The target is a MarR family transcriptional regulator from Burkholderiaceae.

Target sequence: MTTNDSLSRFHSFMAVYEGCRASALGNALQMTPMAARALSLICAFPGMTLHELSCVLGGSQGQVIGAAFDLQHLGYVEMSEERNDDRRRVLSPIRERMFGFDGYQRLVGNLAADAGITGQLEVLLPLFQDVLTKALEELQGDAQNVQYQAQRRILARVA

Starting minibinder: MFDFDLEGMSIDEVADKQLSVYKGLSSEYQSYDDDDPEKKIAKIKLEDFLIARKQNLIRWDEENQ

Structure prediction before any mutation:
Amino acid sequence: MTTNDSLSRFHSFMAVYEGCRASALGNALQMTPMAARALSLICAFPGMTLHELSCVLGGSQGQVIGAAFDLQHLGYVEMSEERNDDRRRVLSPIRERMFGFDGYQRLVGNLAADAGITGQLEVLLPLFQDVLTKALEELQGDAQNVQYQAQRRILARVA
Amino acid sequence: MFDFDLEGMSIDEVADKQLSVYKGLSSEYQSYDDDDPEKKIAKIKLEDFLIARKQNLIRWDEENQ
């Protein structure tokens, strides 16, 4: 089994995990999985721009605007002007609405702690962040690819 | 009918336009007392916008392909 096989299986595992998480959250909050994924990203990265969300969420830009609008209409997020650039919109969770909403993530976190893998994950996170950051830099080629720049900014906030 | 020309707008400009229109319609609807016949008209207008904005986004997406 090669290193590529292990990374491919890790990717498949994370894709399934994210699909399950988005479905569970969407069912609990009575929204689409895409809106639920958008809410999760905004909660994880408060103050992310609408463009940054469009670069990490997937789907079309219109679908991203639609999800953000729906989340604000339902009272889960607030869209506002960026502090020093009123042409850019930023997204923040409305904290009073976020109490207890991510039960699936808490369940998985508790099971991971019971299995004793939390410390191993903490060691691996910055290493994997470095690998992904270098991969984005190589795909970018130039420093001018706006989409890769947005993805790198969000990735830097994970670890 | 809410048929906005979104051609050439950025993602932020489209979001701003739709949010600005929504806020105006919502504020007008909430300004009427519950027994005012104008409140029903304002509610229908707001509901019409909520439908139309989705179609505007579909067209905008197609134009940005």

Every structure and outcome here comes from computational prediction, and none has been measured in an experiment.

## Mutant 1: Y22Q

Y22Q, in the binder's first helix, is predicted to weaken binding sharply. In the starting design, our first template, Y22 rests against target F69 and H73 and hydrogen-bonds to H73. With glutamine, the binder can no longer be placed reliably. An amide can still form hydrogen bonds, so the missing aromatic ring may be the problem.

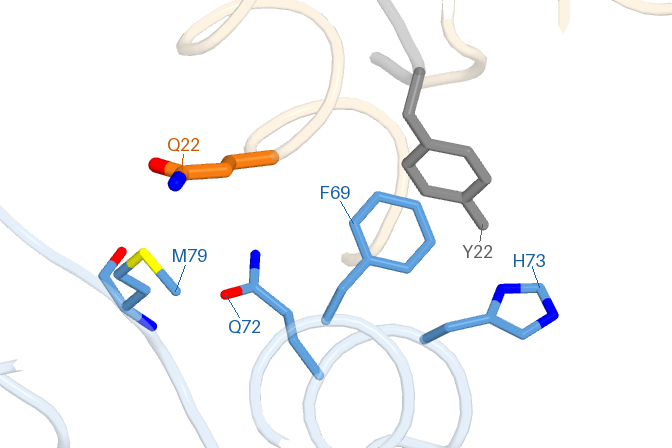
Y22Q overlaid on the template's pose near target F69 and H73, with the old side chain gray, the new one orange and target residues blue. These views use one predicted model apiece and draw its polar contacts as dashes; the text goes by what most predictions agree on, which may be fewer bonds.

## Mutant 2: A15P/L19A

Predicted affinity falls steeply with A15P/L19A. These first-helix residues normally touch target M79 and Q72, respectively, but the mutant has no dependable bound structure. Proline tends to disrupt a helix and alanine removes most of leucine's packing surface, so either could be responsible.

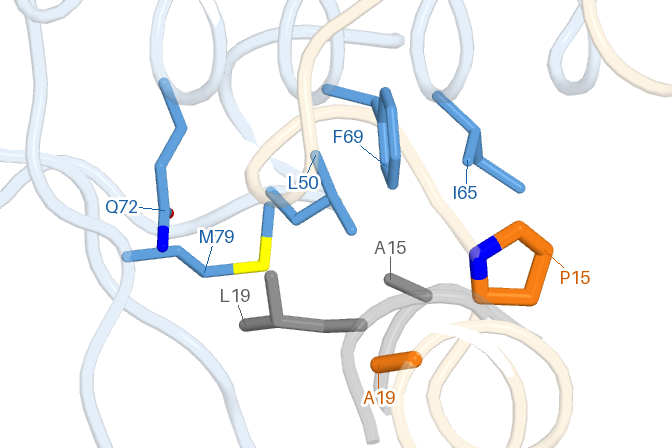
A15P/L19A overlaid on the template's pose, with target I65, Q72 and M79.

## Mutant 3: L6Y/Q30E

L6Y/Q30E is superior by the score and becomes the template. Neither position 6, in a loop, nor position 30, in the first helix, touches the target consistently before or after. Binder L57 gains a contact with target G62, but the contacts offer no clear explanation, and neither substitution can be credited alone.

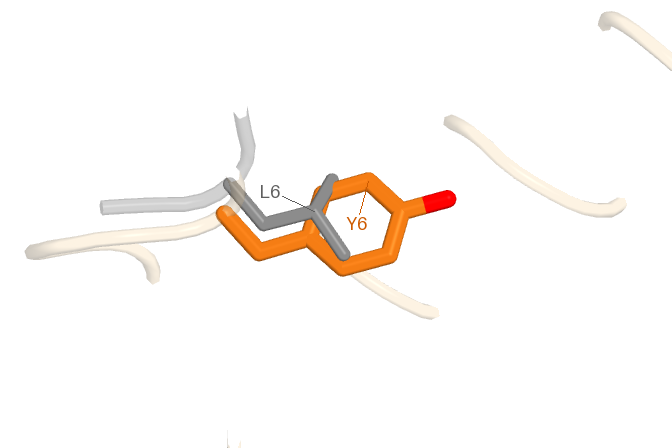
L6Y, with no target residue close enough to be drawn.

## Mutant 4: W60H

W60H is expected to hurt badly. From the second helix, W60 lies across target Q61, G62 and I65, whereas the histidine mutant's placement is uncertain. Its smaller, more polar ring probably covers this patch poorly, particularly the hydrophobic I65.

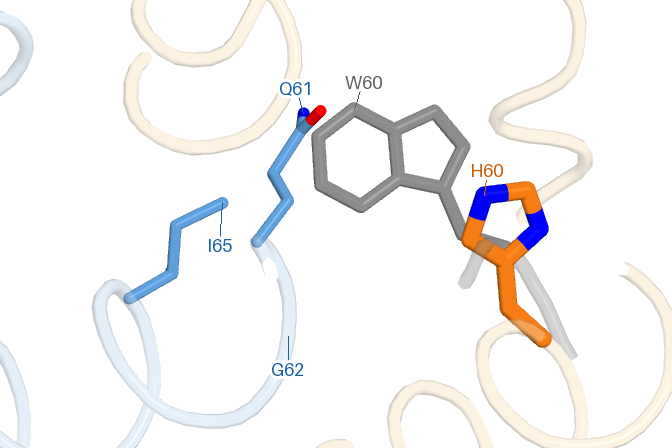
W60H beside target Q61, G62 and I65.

## Mutant 5: I11L

I11L is predicted to be beneficial, and it joins the template. Both side chains reach from the first helix to target L50, Q61 and I65, and binder A15 now also touches I65. Leucine is just as large and hydrophobic but branches farther from the backbone, which may suit both the helix and this pocket better.

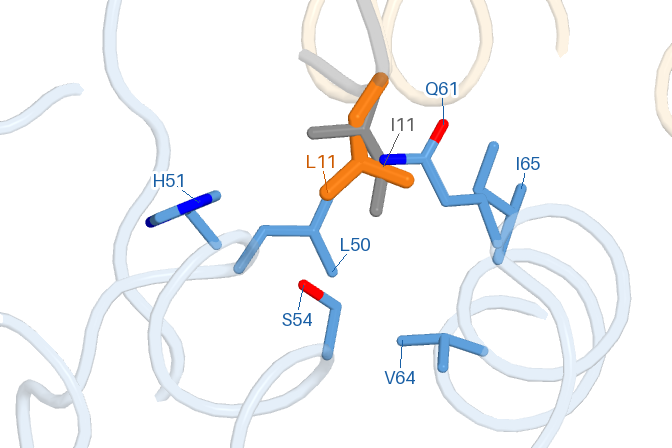
I11L among target L50, H51, Q61 and I65.

## Mutant 6: D12V/R53E

D12V/R53E is far inferior by the score, and no convincing complex emerges. In the first helix, D12 sits against target R88 and R89 and hydrogen-bonds to the R89 backbone. In the second, R53 lies on target F69 and forms a salt bridge with D70. Valine removes an acid beside two arginines, while glutamate brings one toward an aspartate. Both look unfavorable, but their effects cannot be separated.

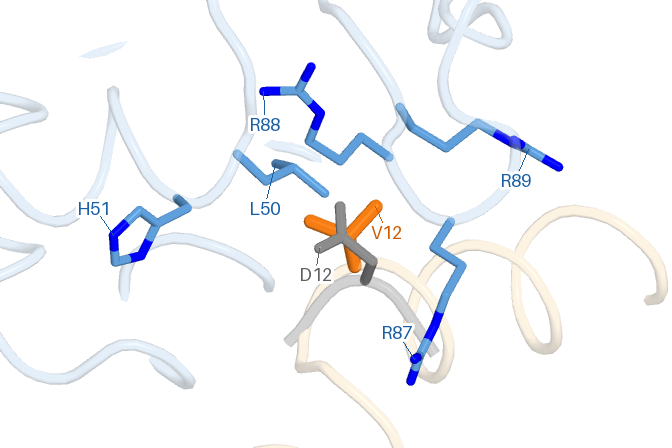
D12V near target R87, R88 and R89.

## Mutant 7: L11R/L57Y

With L11R/L57Y, predicted binding is much weaker. In the template, L11 meets target L50, Q61 and I65, and second-helix L57 also touches I65. The mutant's binding mode is unresolved. Arginine introduces charge into a largely hydrophobic site and tyrosine adds bulk, so both are suspects.

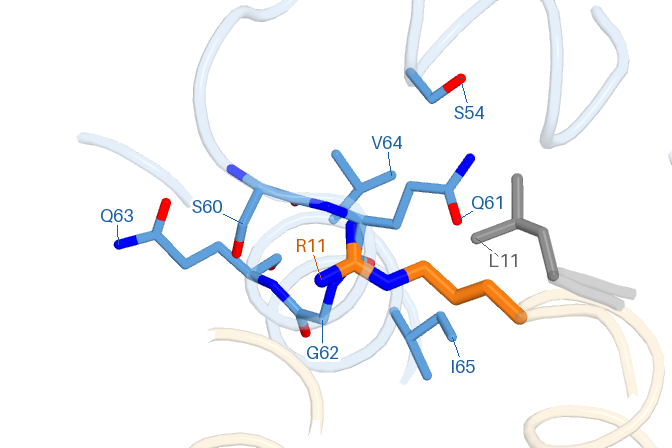
L11R overlaid on the template's pose, near target S54, Q61 and I65.

## Mutant 8: R53Q

R53Q is predicted to be deleterious. The shorter, neutral glutamine keeps neither arginine's packing on target F69 nor its salt bridge to D70. Binder K54 pairs with D70 instead, and L11 reaches target H51. However, binder D12 loses its packing on R89, and A15 comes away from I65 and M79. A nearby positive charge apparently cannot replace everything R53 does.

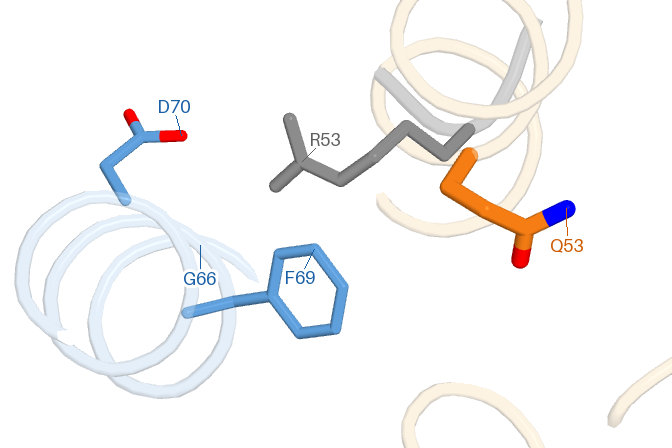
R53Q facing target G66, F69 and D70.

## Mutant 9: A15V/D16H

A15V/D16H is expected to hurt a great deal, leaving the complex poorly defined. In the template, A15 fits against target I65 and M79, while D16 packs and forms a salt bridge with R89. Valine may crowd a small space, and histidine gives up the negative charge. Either could account for the result.

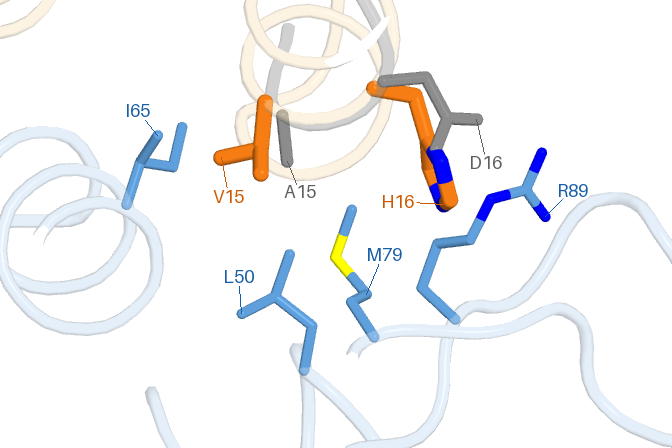
A15V/D16H overlaid on the template's pose, with target I65, M79 and R89.

## Mutant 10: Y22L/L50F

Y22L/L50F brings a large fall in predicted affinity. Binder Y22 and L50 approach target F69 from different helices, and after the changes no arrangement is predicted with confidence. Leucine at 22 loses both the ring and the hydrogen bond to target H73, while phenylalanine at 50 may be too bulky. The pair leaves the cause open.

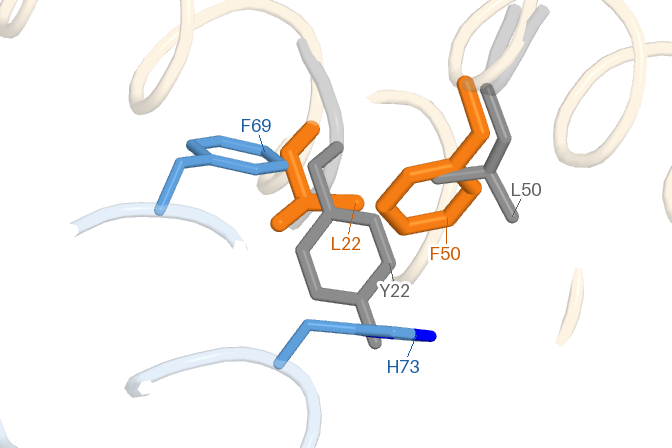
Y22L/L50F next to target F69 and H73.

## Mutant 11: F49I/L50F

F49I/L50F is predicted to be strongly deleterious. These second-helix neighbors both contact target F69 in the template, but the mutant finds no reliable fit. Both positions remain hydrophobic, which suggests that shape matters around F69. L50F appears here and in mutant 10, though never alone, so its role remains uncertain.

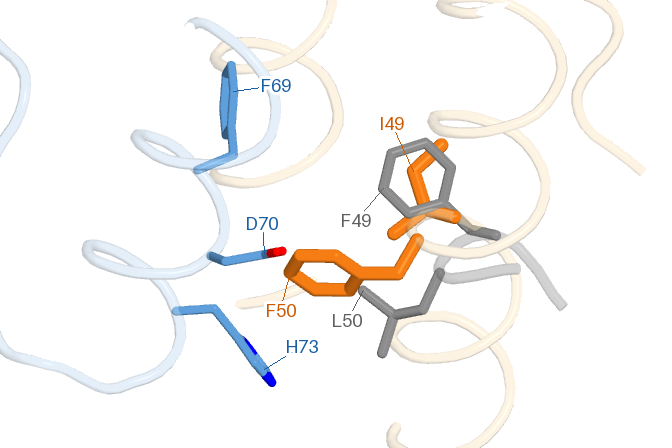
F49I/L50F beside target F69, D70 and H73.

## Mutant 12: L57N

L57N is predicted to be about neutral, and the template keeps leucine. Asparagine gives up the contact with target I65, but sits against G62 and hydrogen-bonds to its backbone. Elsewhere, binder D61 gains packing on target S60, while binder A15, L19 and W60 lose touch with I65, M79 and G62, respectively. Glycine leaves its backbone accessible, and the new hydrogen bond may offset the lost packing.

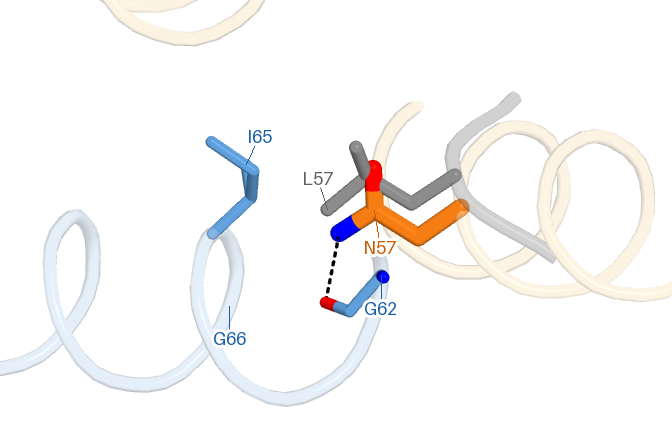
L57N alongside target G62, I65 and G66.

## Mutant 13: L11Q

L11Q is predicted to weaken binding severely. Leucine nestles among target L50, Q61 and I65, whereas glutamine yields no trustworthy bound structure. Burying an amide against two hydrophobic side chains is probably costly. This single substitution shows that the site is sensitive even without the charge introduced in mutant 7.

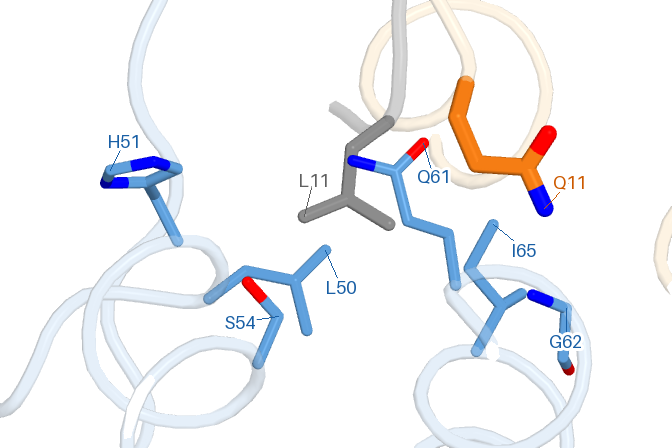
L11Q overlaid on the template's pose, among target L50, Q61 and I65.

## Mutant 14: W60Y

Predicted affinity rises with W60Y, which is carried into the template. Tyrosine keeps the contact with target I65 and trades tryptophan's packing on Q61 and G62 for a hydrogen bond to Q61. Binder A15 no longer touches I65. Compared with histidine, tyrosine offers a more hydrophobic ring and a longer reach, perhaps letting it serve both I65 and Q61.

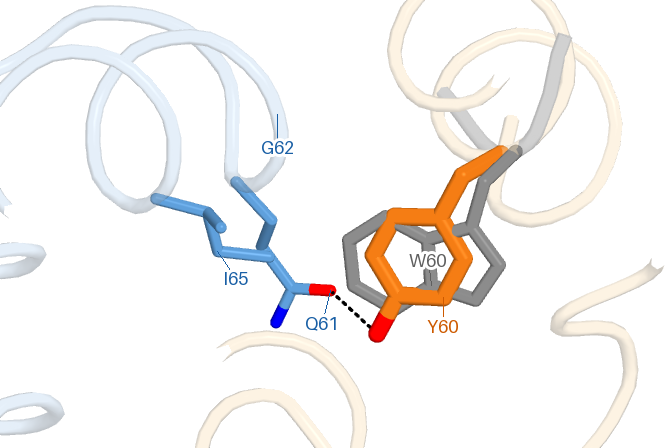
W60Y against target Q61, G62 and I65.

## Mutant 15: L11I/K17E

L11I/K17E is inferior by the score. Isoleucine contacts the same target residues as leucine (L50, Q61 and I65), and first-helix position 17 stays off the interface with either side chain. The contacts therefore do not explain the drop. It agrees with the preference for leucine in mutant 5, although the charge reversal at 17 may contribute.

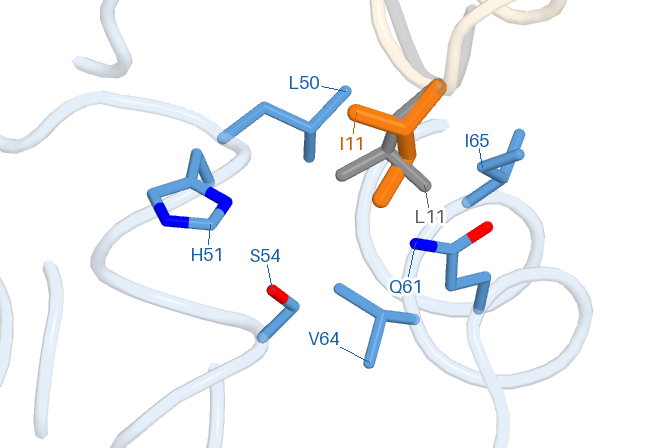
L11I near target L50, Q61 and I65.

## Mutant 16: L57Y

L57Y is expected to hurt substantially. Leucine lies against target G62 and I65, but with tyrosine the binder's position becomes uncertain. Since the compact, polar asparagine is tolerated, size is the likelier problem. This substitution alone could have been enough to cause the fall in mutant 7.

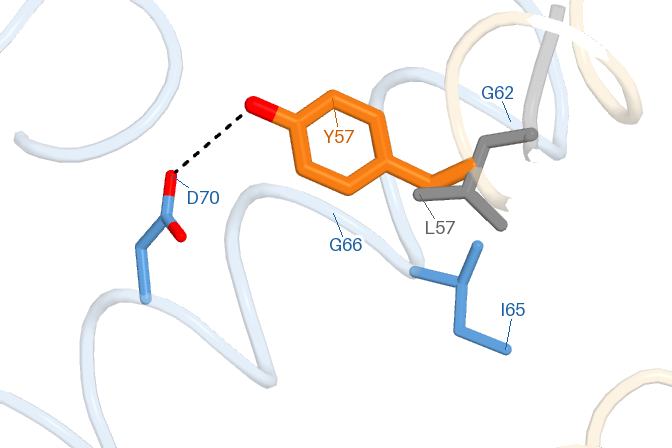
L57Y near target G62, I65, G66 and D70.

## What the target wants

The best design carries L6Y/I11L/Q30E/W60Y. It has a confidently modelled interface and is far superior to the starting design by the score.

Final minibinder: MFDFDYEGMSLDEVADKQLSVYKGLSSEYESYDDDDPEKKIAKIKLEDFLIARKQNLIRYDEENQ

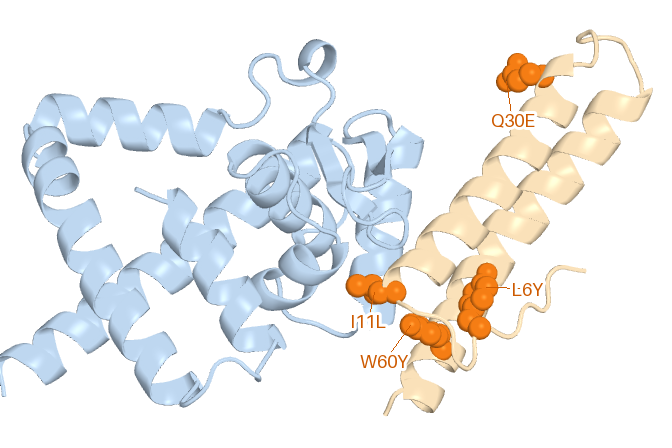
The final complex, with the target pale blue, the binder pale orange and side chains that differ from the start shown as orange spheres.

The predictions favor well-fitted hydrophobic packing around target I65, supplied by binder L11, V14, L57 and Y60. Leucine is preferred at 11, and tyrosine at 60, where it also hydrogen-bonds to target Q61. Position 57 suits a modestly sized residue, either leucine or asparagine. Next to this patch, binder D61 hydrogen-bonds to target S60 and the G62 backbone.

Target F69 is the other hub, surrounded by binder Q18, Y22, F49, L50 and R53. The predictions favor tyrosine at 22, which also hydrogen-bonds to target H73, and arginine at 53, which pairs with D70. They also support keeping the acidic D12 and D16 by target R88 and R89, the small A15 by M79, L19 by Q72, and the shapes of binder F49 and L50, although these were changed only in pairs.

The predictions argue against a polar side chain at 11, glutamine at 22 or 53, a bulky ring at 57 and histidine at 60.